Scientist: The target is the cold shock-like protein CspD: MATGIVKWFNSAKGYGFISADGTGHDVFAHFSSIVMDGYKSLKAGQPVQFEVNEGPKGLHATNIRADETSDTQISEKQAHFQREREEA

The starting design is an 89-residue minibinder: QEPFLSKKEQKKIEKIGKKMLKINMKIMDRAIKIAERVLASSASSATIMTTIRALNTSIAIAEALKEYSTPKYQKKTDKAQDLAVELLA

Folding the sequences together gives this model.
């Protein structure tokens, strides 16, 4: 299990690259490896979880999914969290 | 509170962004030429990975500066994307 940030993803072509956390390695991402219902796409800057596989020419990502923190709208929650703490 | 930007300052920032993108597109052009030579050769895995990283860096910068892009710049970025994937094949 690895985490990283999407460097770029071209939705029309169905592929892109992820920068792996810690190592900074570029890991190839194909749309068929995205685990998500409906439209399979990624956005530049999106935090993701994935598995890294070594291929003959480089690293490939499988089981790509959104990091749970990106799905919770962290910026909005942080602002609301601070208000709620002061009132609690 | 954030500093307030005048229209003069906004136009200056726009000019800097356009200049930075122009420089990046020259770097991308060099990375494309290197990638084309690497594809034509029996390159090592390390050379292939370095070449992909150079393409991806310039692609990511072009994405960050896409508001200043042109159709010509976008076409070059598309070619860099294709080459990054072809190097994996």
């Amino acid at each position: 299990m690895a985490t990283g940030i999407v460097k770029w993803f071209n939705s029309a072509k169905g592929y892109g690259f992820i920068s792996a956390d810690g190592t900074g390695h570029d890991v190839f991402a194909h749309f068929s490896s995205i685990v998500m219902d409906g439209y399979k796409s990624l956005k530049a800057g999106q935090p993701v979880q994935f598995e890294v596989n070594e291929g003959p020419k480089g690293l490939h990502a499988t089981n790509i999914r959104a990091d749970e923190t990106s799905d919770t709208q962290i910026s909005e929650k942080q602002a609301h969290f601070q208000r709620e703490r002061e009132e609690a | 509170q954030e500093p307030f930007l005048s229209k003069k300052e906004q136009k200056k920032i726009e000019k800097i962004g356009k200049k930075m993108l122009k420089i990046n597109m020259k770097i991308m052009d060099r990375a494309i030429k290197i990638a084309e030579r690497v594809l034509a050769s029996s390159a090592s895995s390390a050379t292939i990975m370095t070449t992909i990283r150079a393409l991806n860096t310039s692609i990511a910068i072009a994405e960050a500066l896409k508001e200043y892009s042109t159709p010509k710049y976008q076409k070059k970025t598309d070619k860099a994307q294709d080459l990054a994937v072809e190097l994996l094949a």

Where do they meet?

Colleague: On a face of CspD's strands that displays the aromatic residues Trp8, Tyr15, Phe17 and Phe28, along with Asn10, Asp26 and the loop lysines Lys13 and Lys57. The binder lays helices 2 and 3 across it. All structures and outcomes here are computed predictions rather than laboratory measurements. Each step is compared with the best design so far, the reference.

Scientist: What does Ile59Met do in the binder's helix 2?

Colleague: It comes out behind in the prediction, so the starting design remains the reference. Both side chains rest against the target's Trp8, and the contacts don't clearly explain the difference. Possibly the stiffer, branched isoleucine fits that ring better than flexible methionine.

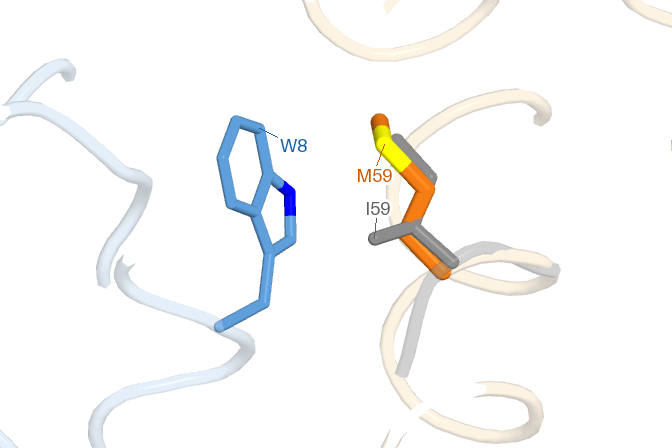
Ile59Met beside the target's Trp8, with the old side chain gray, the new one orange and target residues blue. Dashes in these pictures mark polar contacts in a single prediction; only those that persist from model to model count as bonds in the text.

Scientist: And Asn56Tyr, in the same helix?

Colleague: That comes out far behind in the prediction. Asn56 hydrogen-bonds to the target's Trp8 and Asp26 while nestling against them and Phe17. With tyrosine, the binder has no reliable placement, which suggests that a large ring cannot fit this polar niche. Asn56 stays.

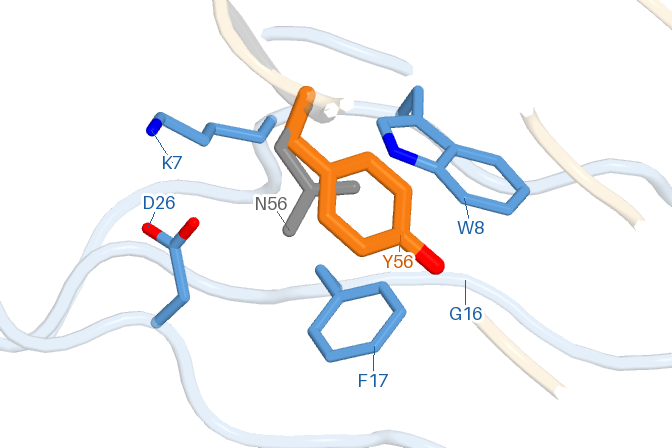
Asn56Tyr overlaid on the earlier pose, near the target's Trp8, Phe17 and Asp26.

Scientist: How about Val85Ala, in helix 3?

Colleague: It comes out ahead in the prediction and becomes the reference. Valine touches the target's Tyr15 and Phe28, whereas alanine keeps only Tyr15. No new contact accounts for the gain, but a smaller side chain may let the helix settle more comfortably on the aromatic face.

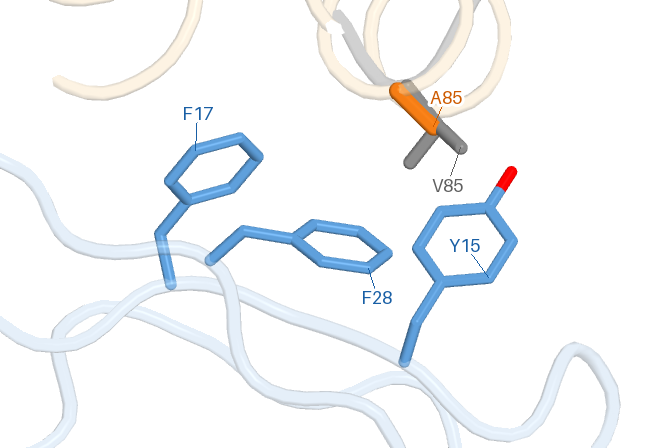
Val85Ala with the target's Tyr15, Phe17 and Phe28.

Scientist: What happens with Asn56Ser?

Colleague: In the prediction it comes out far behind, and the reference stands. Serine retains the hydrogen bond to the target's Trp8 and touches Lys7, but gives up the bond to Asp26 and the packing around Trp8 and Phe17. It is probably too short to span the site as asparagine does.

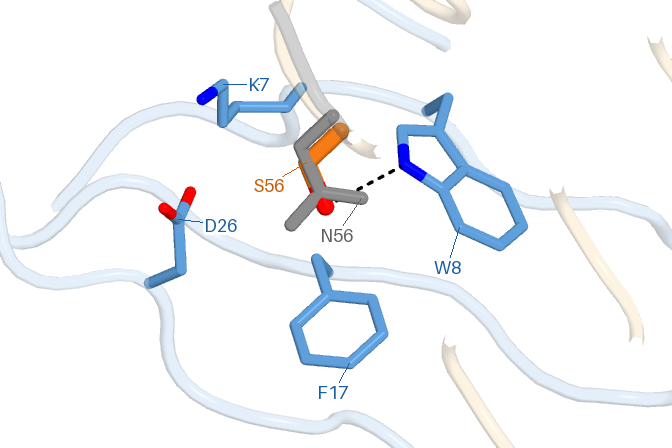
Asn56Ser among the target's Lys7, Trp8, Phe17 and Asp26.

Scientist: And Asp82Val, in helix 3?

Colleague: This change comes out far behind in the prediction and is dropped. Asp82 forms a salt bridge with the target's Lys13 and a hydrogen bond with Tyr15. Valine's hydrocarbon side chain can supply neither, which may be why no dependable pose emerges.

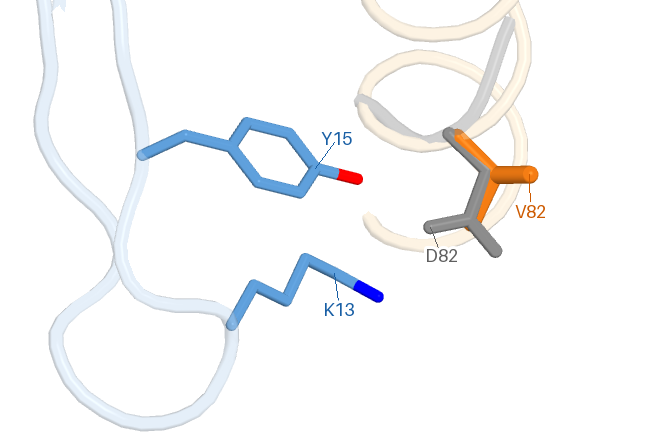
Asp82Val overlaid on the earlier pose, beside the target's Lys13 and Tyr15.

Scientist: Where does Met49Arg, in helix 2, land?

Colleague: About level with the reference in the prediction, so Met49 stays. Methionine only grazes the target's Asp26 and Lys57, and arginine finds no lasting partner. A positive charge near an acidic residue apparently adds little without a salt bridge actually forming.

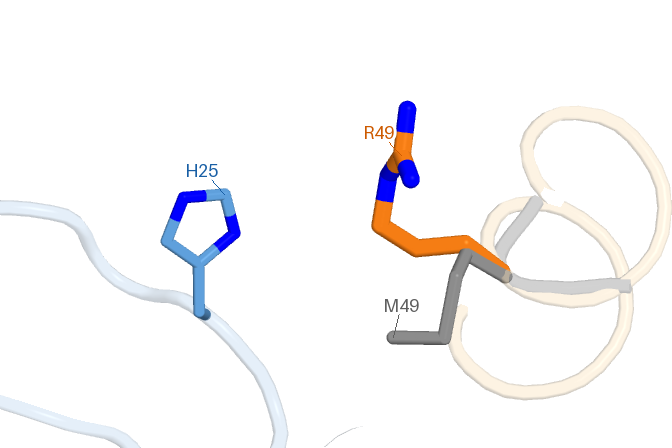
Met49Arg near the target's His25.

Scientist: What about Asp78Lys, in helix 3?

Colleague: It comes out far behind in the prediction, and Asp78 is kept. In this reference, aspartate only brushes the target's Asn10 and Lys13. Lysine makes no persistent contact, and the binder's Gln81 also loses its packing against those residues. Reversing the charge may repel Lys13 and unsettle the neighbouring interface.

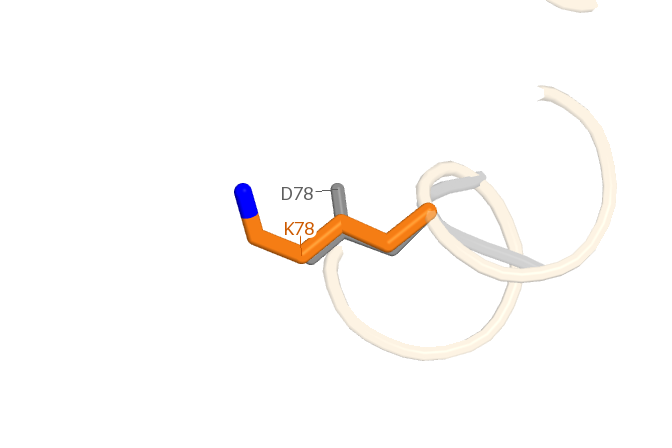
Asp78Lys, with no target residue close enough to be drawn.

Scientist: How does Ala89Gln fare, at the binder's C-terminus?

Colleague: Ahead in the prediction, so Gln89 joins Ala85 in the reference. Alanine has a backbone hydrogen bond with the target's Lys57, while glutamine merely skims that residue. These contacts don't explain the improvement.

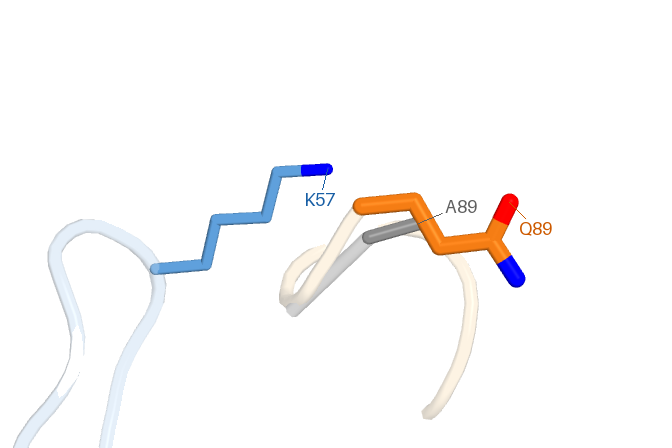
Ala89Gln next to the target's Lys57.

Scientist: And Gln81Val, in helix 3?

Colleague: The variant comes out far behind in the prediction and is set aside. Gln81 lies against the target's Trp8, Asn10 and Lys13 and hydrogen-bonds to Asn10. Valine keeps the packing and adds Tyr15, but the hydrogen bond disappears, as does a salt bridge from the binder's Asp78 to Lys13. Extra nonpolar contact seems a poor exchange for those polar links.

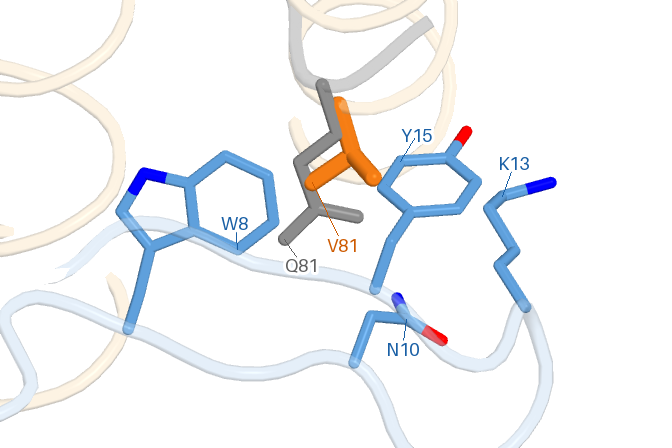
Gln81Val with the target's Trp8, Asn10, Lys13 and Tyr15.

Scientist: What does Asn56Asp do?

Colleague: It comes out far behind in the prediction, with no trustworthy pose, so Asn56 remains. Aspartate is nearly the same size as asparagine, but it lacks the amide's hydrogen-bond donor and would put a negative charge beside the target's Asp26. Together with tyrosine and serine, this suggests the position needs both asparagine's size and its neutral amide.

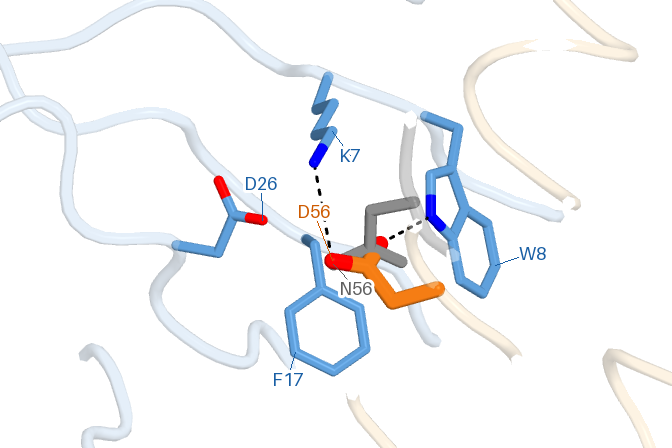
Asn56Asp amid the target's Lys7, Trp8, Phe17 and Asp26.

Scientist: How does the step with Ile59Trp go?

Colleague: The prediction puts it far behind, leaving Ile59 in place. Tryptophan still meets the target's Trp8, and the binder's Ala85 gains contact with Phe28, but its Asn56 no longer packs against the target's Asp26. The bulky ring may shift helix 2. As with methionine, simply touching Trp8 seems insufficient.

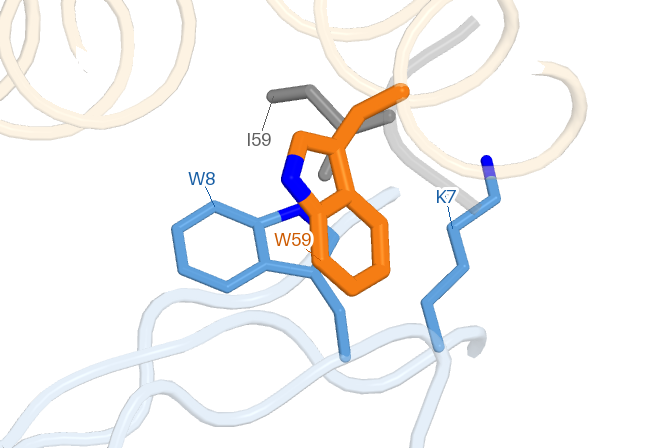
Ile59Trp beside the target's Lys7 and Trp8.

Scientist: And Leu88Val, near the end of helix 3?

Colleague: That comes out ahead in the prediction and is carried forward. Leucine contacts the target's Phe17, Phe28, Lys57 and Gly58. Valine trades Lys57 for His60, where it both packs and makes a backbone hydrogen bond. Elsewhere, the binder's Ala85 reaches Phe28, and its Asp78 goes from a salt bridge to simple packing with Lys13. The shorter side chain plausibly lets the backbone approach the strands.

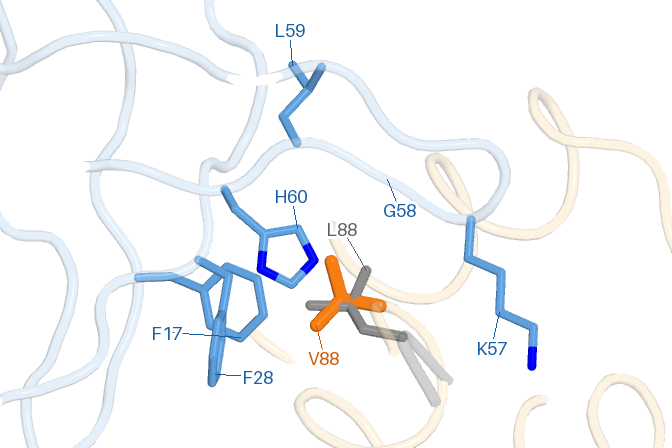
Leu88Val with the target's Phe17, Phe28, Lys57, Gly58 and His60.

Scientist: What about Arg53Glu, in helix 2?

Colleague: It comes out roughly even in the prediction, so the reference keeps Arg53. Arginine lightly touches the target's Lys7, Gly24, His25 and Asp26. Glutamate hydrogen-bonds to His25 but presses against the like-charged Asp26. Meanwhile the binder's Asp78 regains its salt bridge and its Ala85 loses Phe28. The gains and costs may cancel.

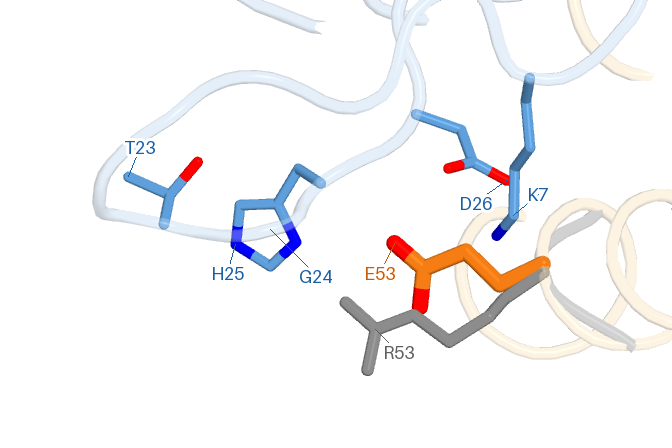
Arg53Glu near the target's Lys7, Gly24, His25 and Asp26.

Scientist: And Ser45Leu, also in helix 2?

Colleague: In the prediction it comes out ahead, making it the new reference. Ser45 hydrogen-bonds to the backbone of the target's Pro56 in the starting design, but by this step it has no stable partner. Leucine leans on the target's Lys57, and the binder's Met49 picks up the target's Leu59. Lysine has a long hydrocarbon stem, which probably offers leucine a useful nonpolar surface.

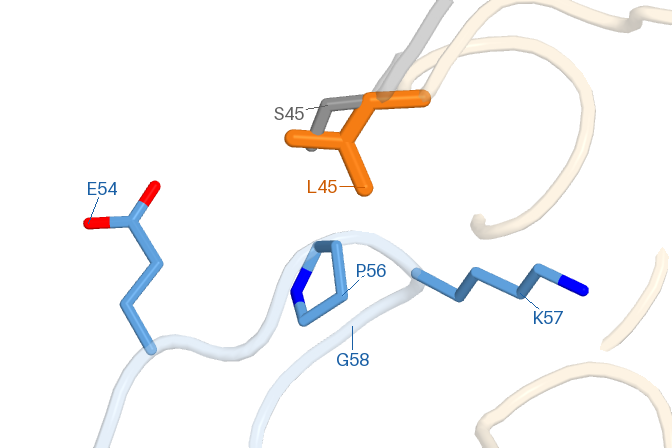
Ser45Leu by the target's Glu54, Pro56, Lys57 and Gly58.

Scientist: What does Gln1Ser do, at the binder's N-terminus?

Colleague: It comes out about level in the prediction and is not adopted. Neither residue holds a contact with CspD, so the interface likely has little to gain or lose here.

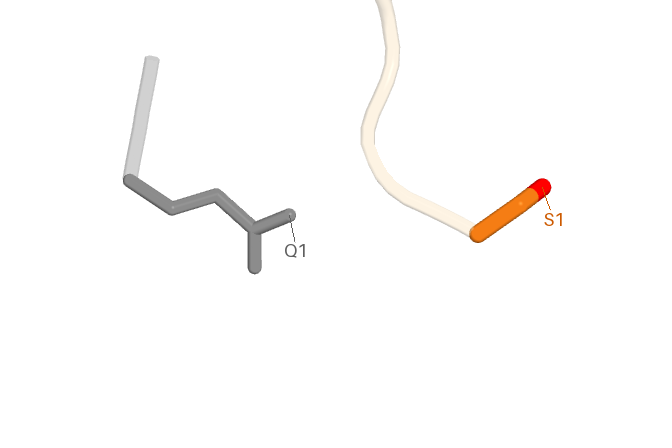
Gln1Ser, with no target residue near enough to be drawn.

Scientist: How about Gln81Trp?

Colleague: Far behind in the prediction, so Gln81 stays. The binder cannot be placed with confidence. Tryptophan is probably too large for glutamine's spot among the target's Trp8, Asn10 and Lys13 and, like valine, may be unable to reproduce the hydrogen bond to Asn10.

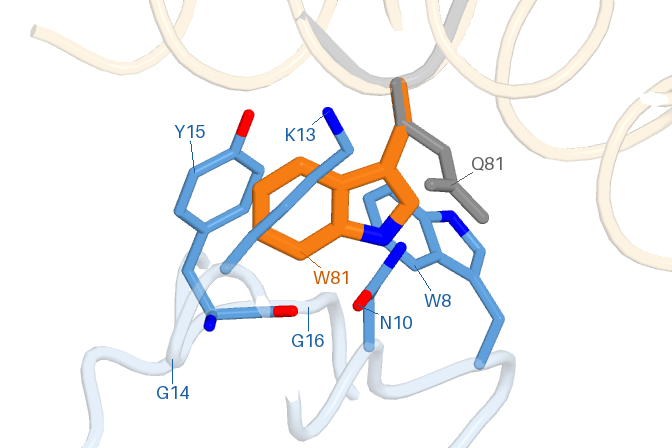
Gln81Trp overlaid on the earlier pose, among the target's Trp8, Asn10, Lys13 and Tyr15.

Scientist: And Leu45Glu?

Colleague: It comes out behind in the prediction, and Leu45 is retained. Glutamate could in principle pair with the target's Lys57, but it forms no lasting contact to replace leucine's packing there. The binder's Ile48, Met49 and Ala85 also lose the target's Lys57, Leu59 and Phe28, respectively. Nonpolar packing appears to hold this edge better than an opposite charge.

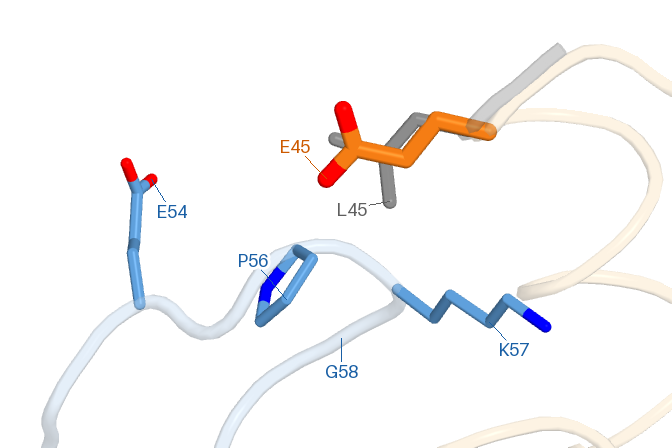
Leu45Glu near the target's Glu54, Pro56, Lys57 and Gly58.

Scientist: Which design is best overall?

Colleague: The one carrying Val85Ala, Ala89Gln, Leu88Val and Ser45Leu. It comes out far ahead of the start in the prediction, with a confidently modelled interface. Its sequence is: QEPFLSKKEQKKIEKIGKKMLKINMKIMDRAIKIAERVLASSASLATIMTTIRALNTSIAIAEALKEYSTPKYQKKTDKAQDLAAELVQ

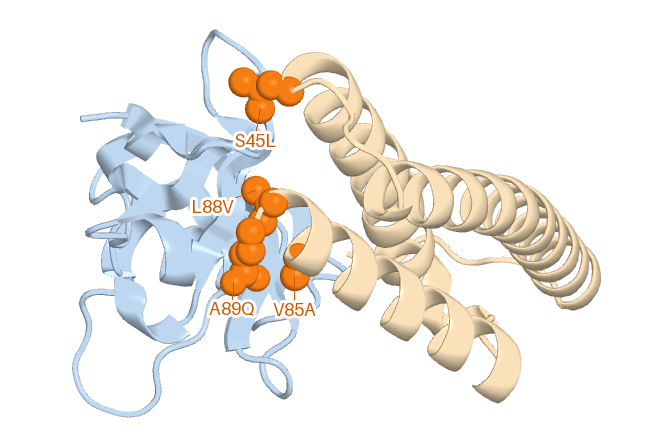
The whole final complex, with CspD pale blue, the binder pale orange and the side chains that differ from the start as orange spheres.

Scientist: So what does CspD want from a binder?

Colleague: The predictions favor well-fitted polar groups surrounded by compact nonpolar packing. The binder's Asn56 supplies a neutral amide to the target's Trp8 and Asp26, its Gln81 another to Asn10, and its Asp82 an acid to Lys13 and Tyr15. Binder position 78, near that same lysine, does far better with aspartate than with lysine.

For packing, the binder's Ile59 covers the target's Trp8, and its Ile52 and Ala84 cover Phe17. Small side chains are favored at positions 85 and 88, where alanine and valine together meet the target's Tyr15, Phe17, Phe28 and His60. At the edges, the binder's Leu45 suits the target's Lys57, and its Gln89 ends up against Phe28.

The predictions argue against bulky rings at binder positions 56, 59 and 81, methionine at 59, a shorter or acidic residue at 56, a positive charge at 78, an acid at 45, and trading the polar links at 81 or 82 for hydrocarbon.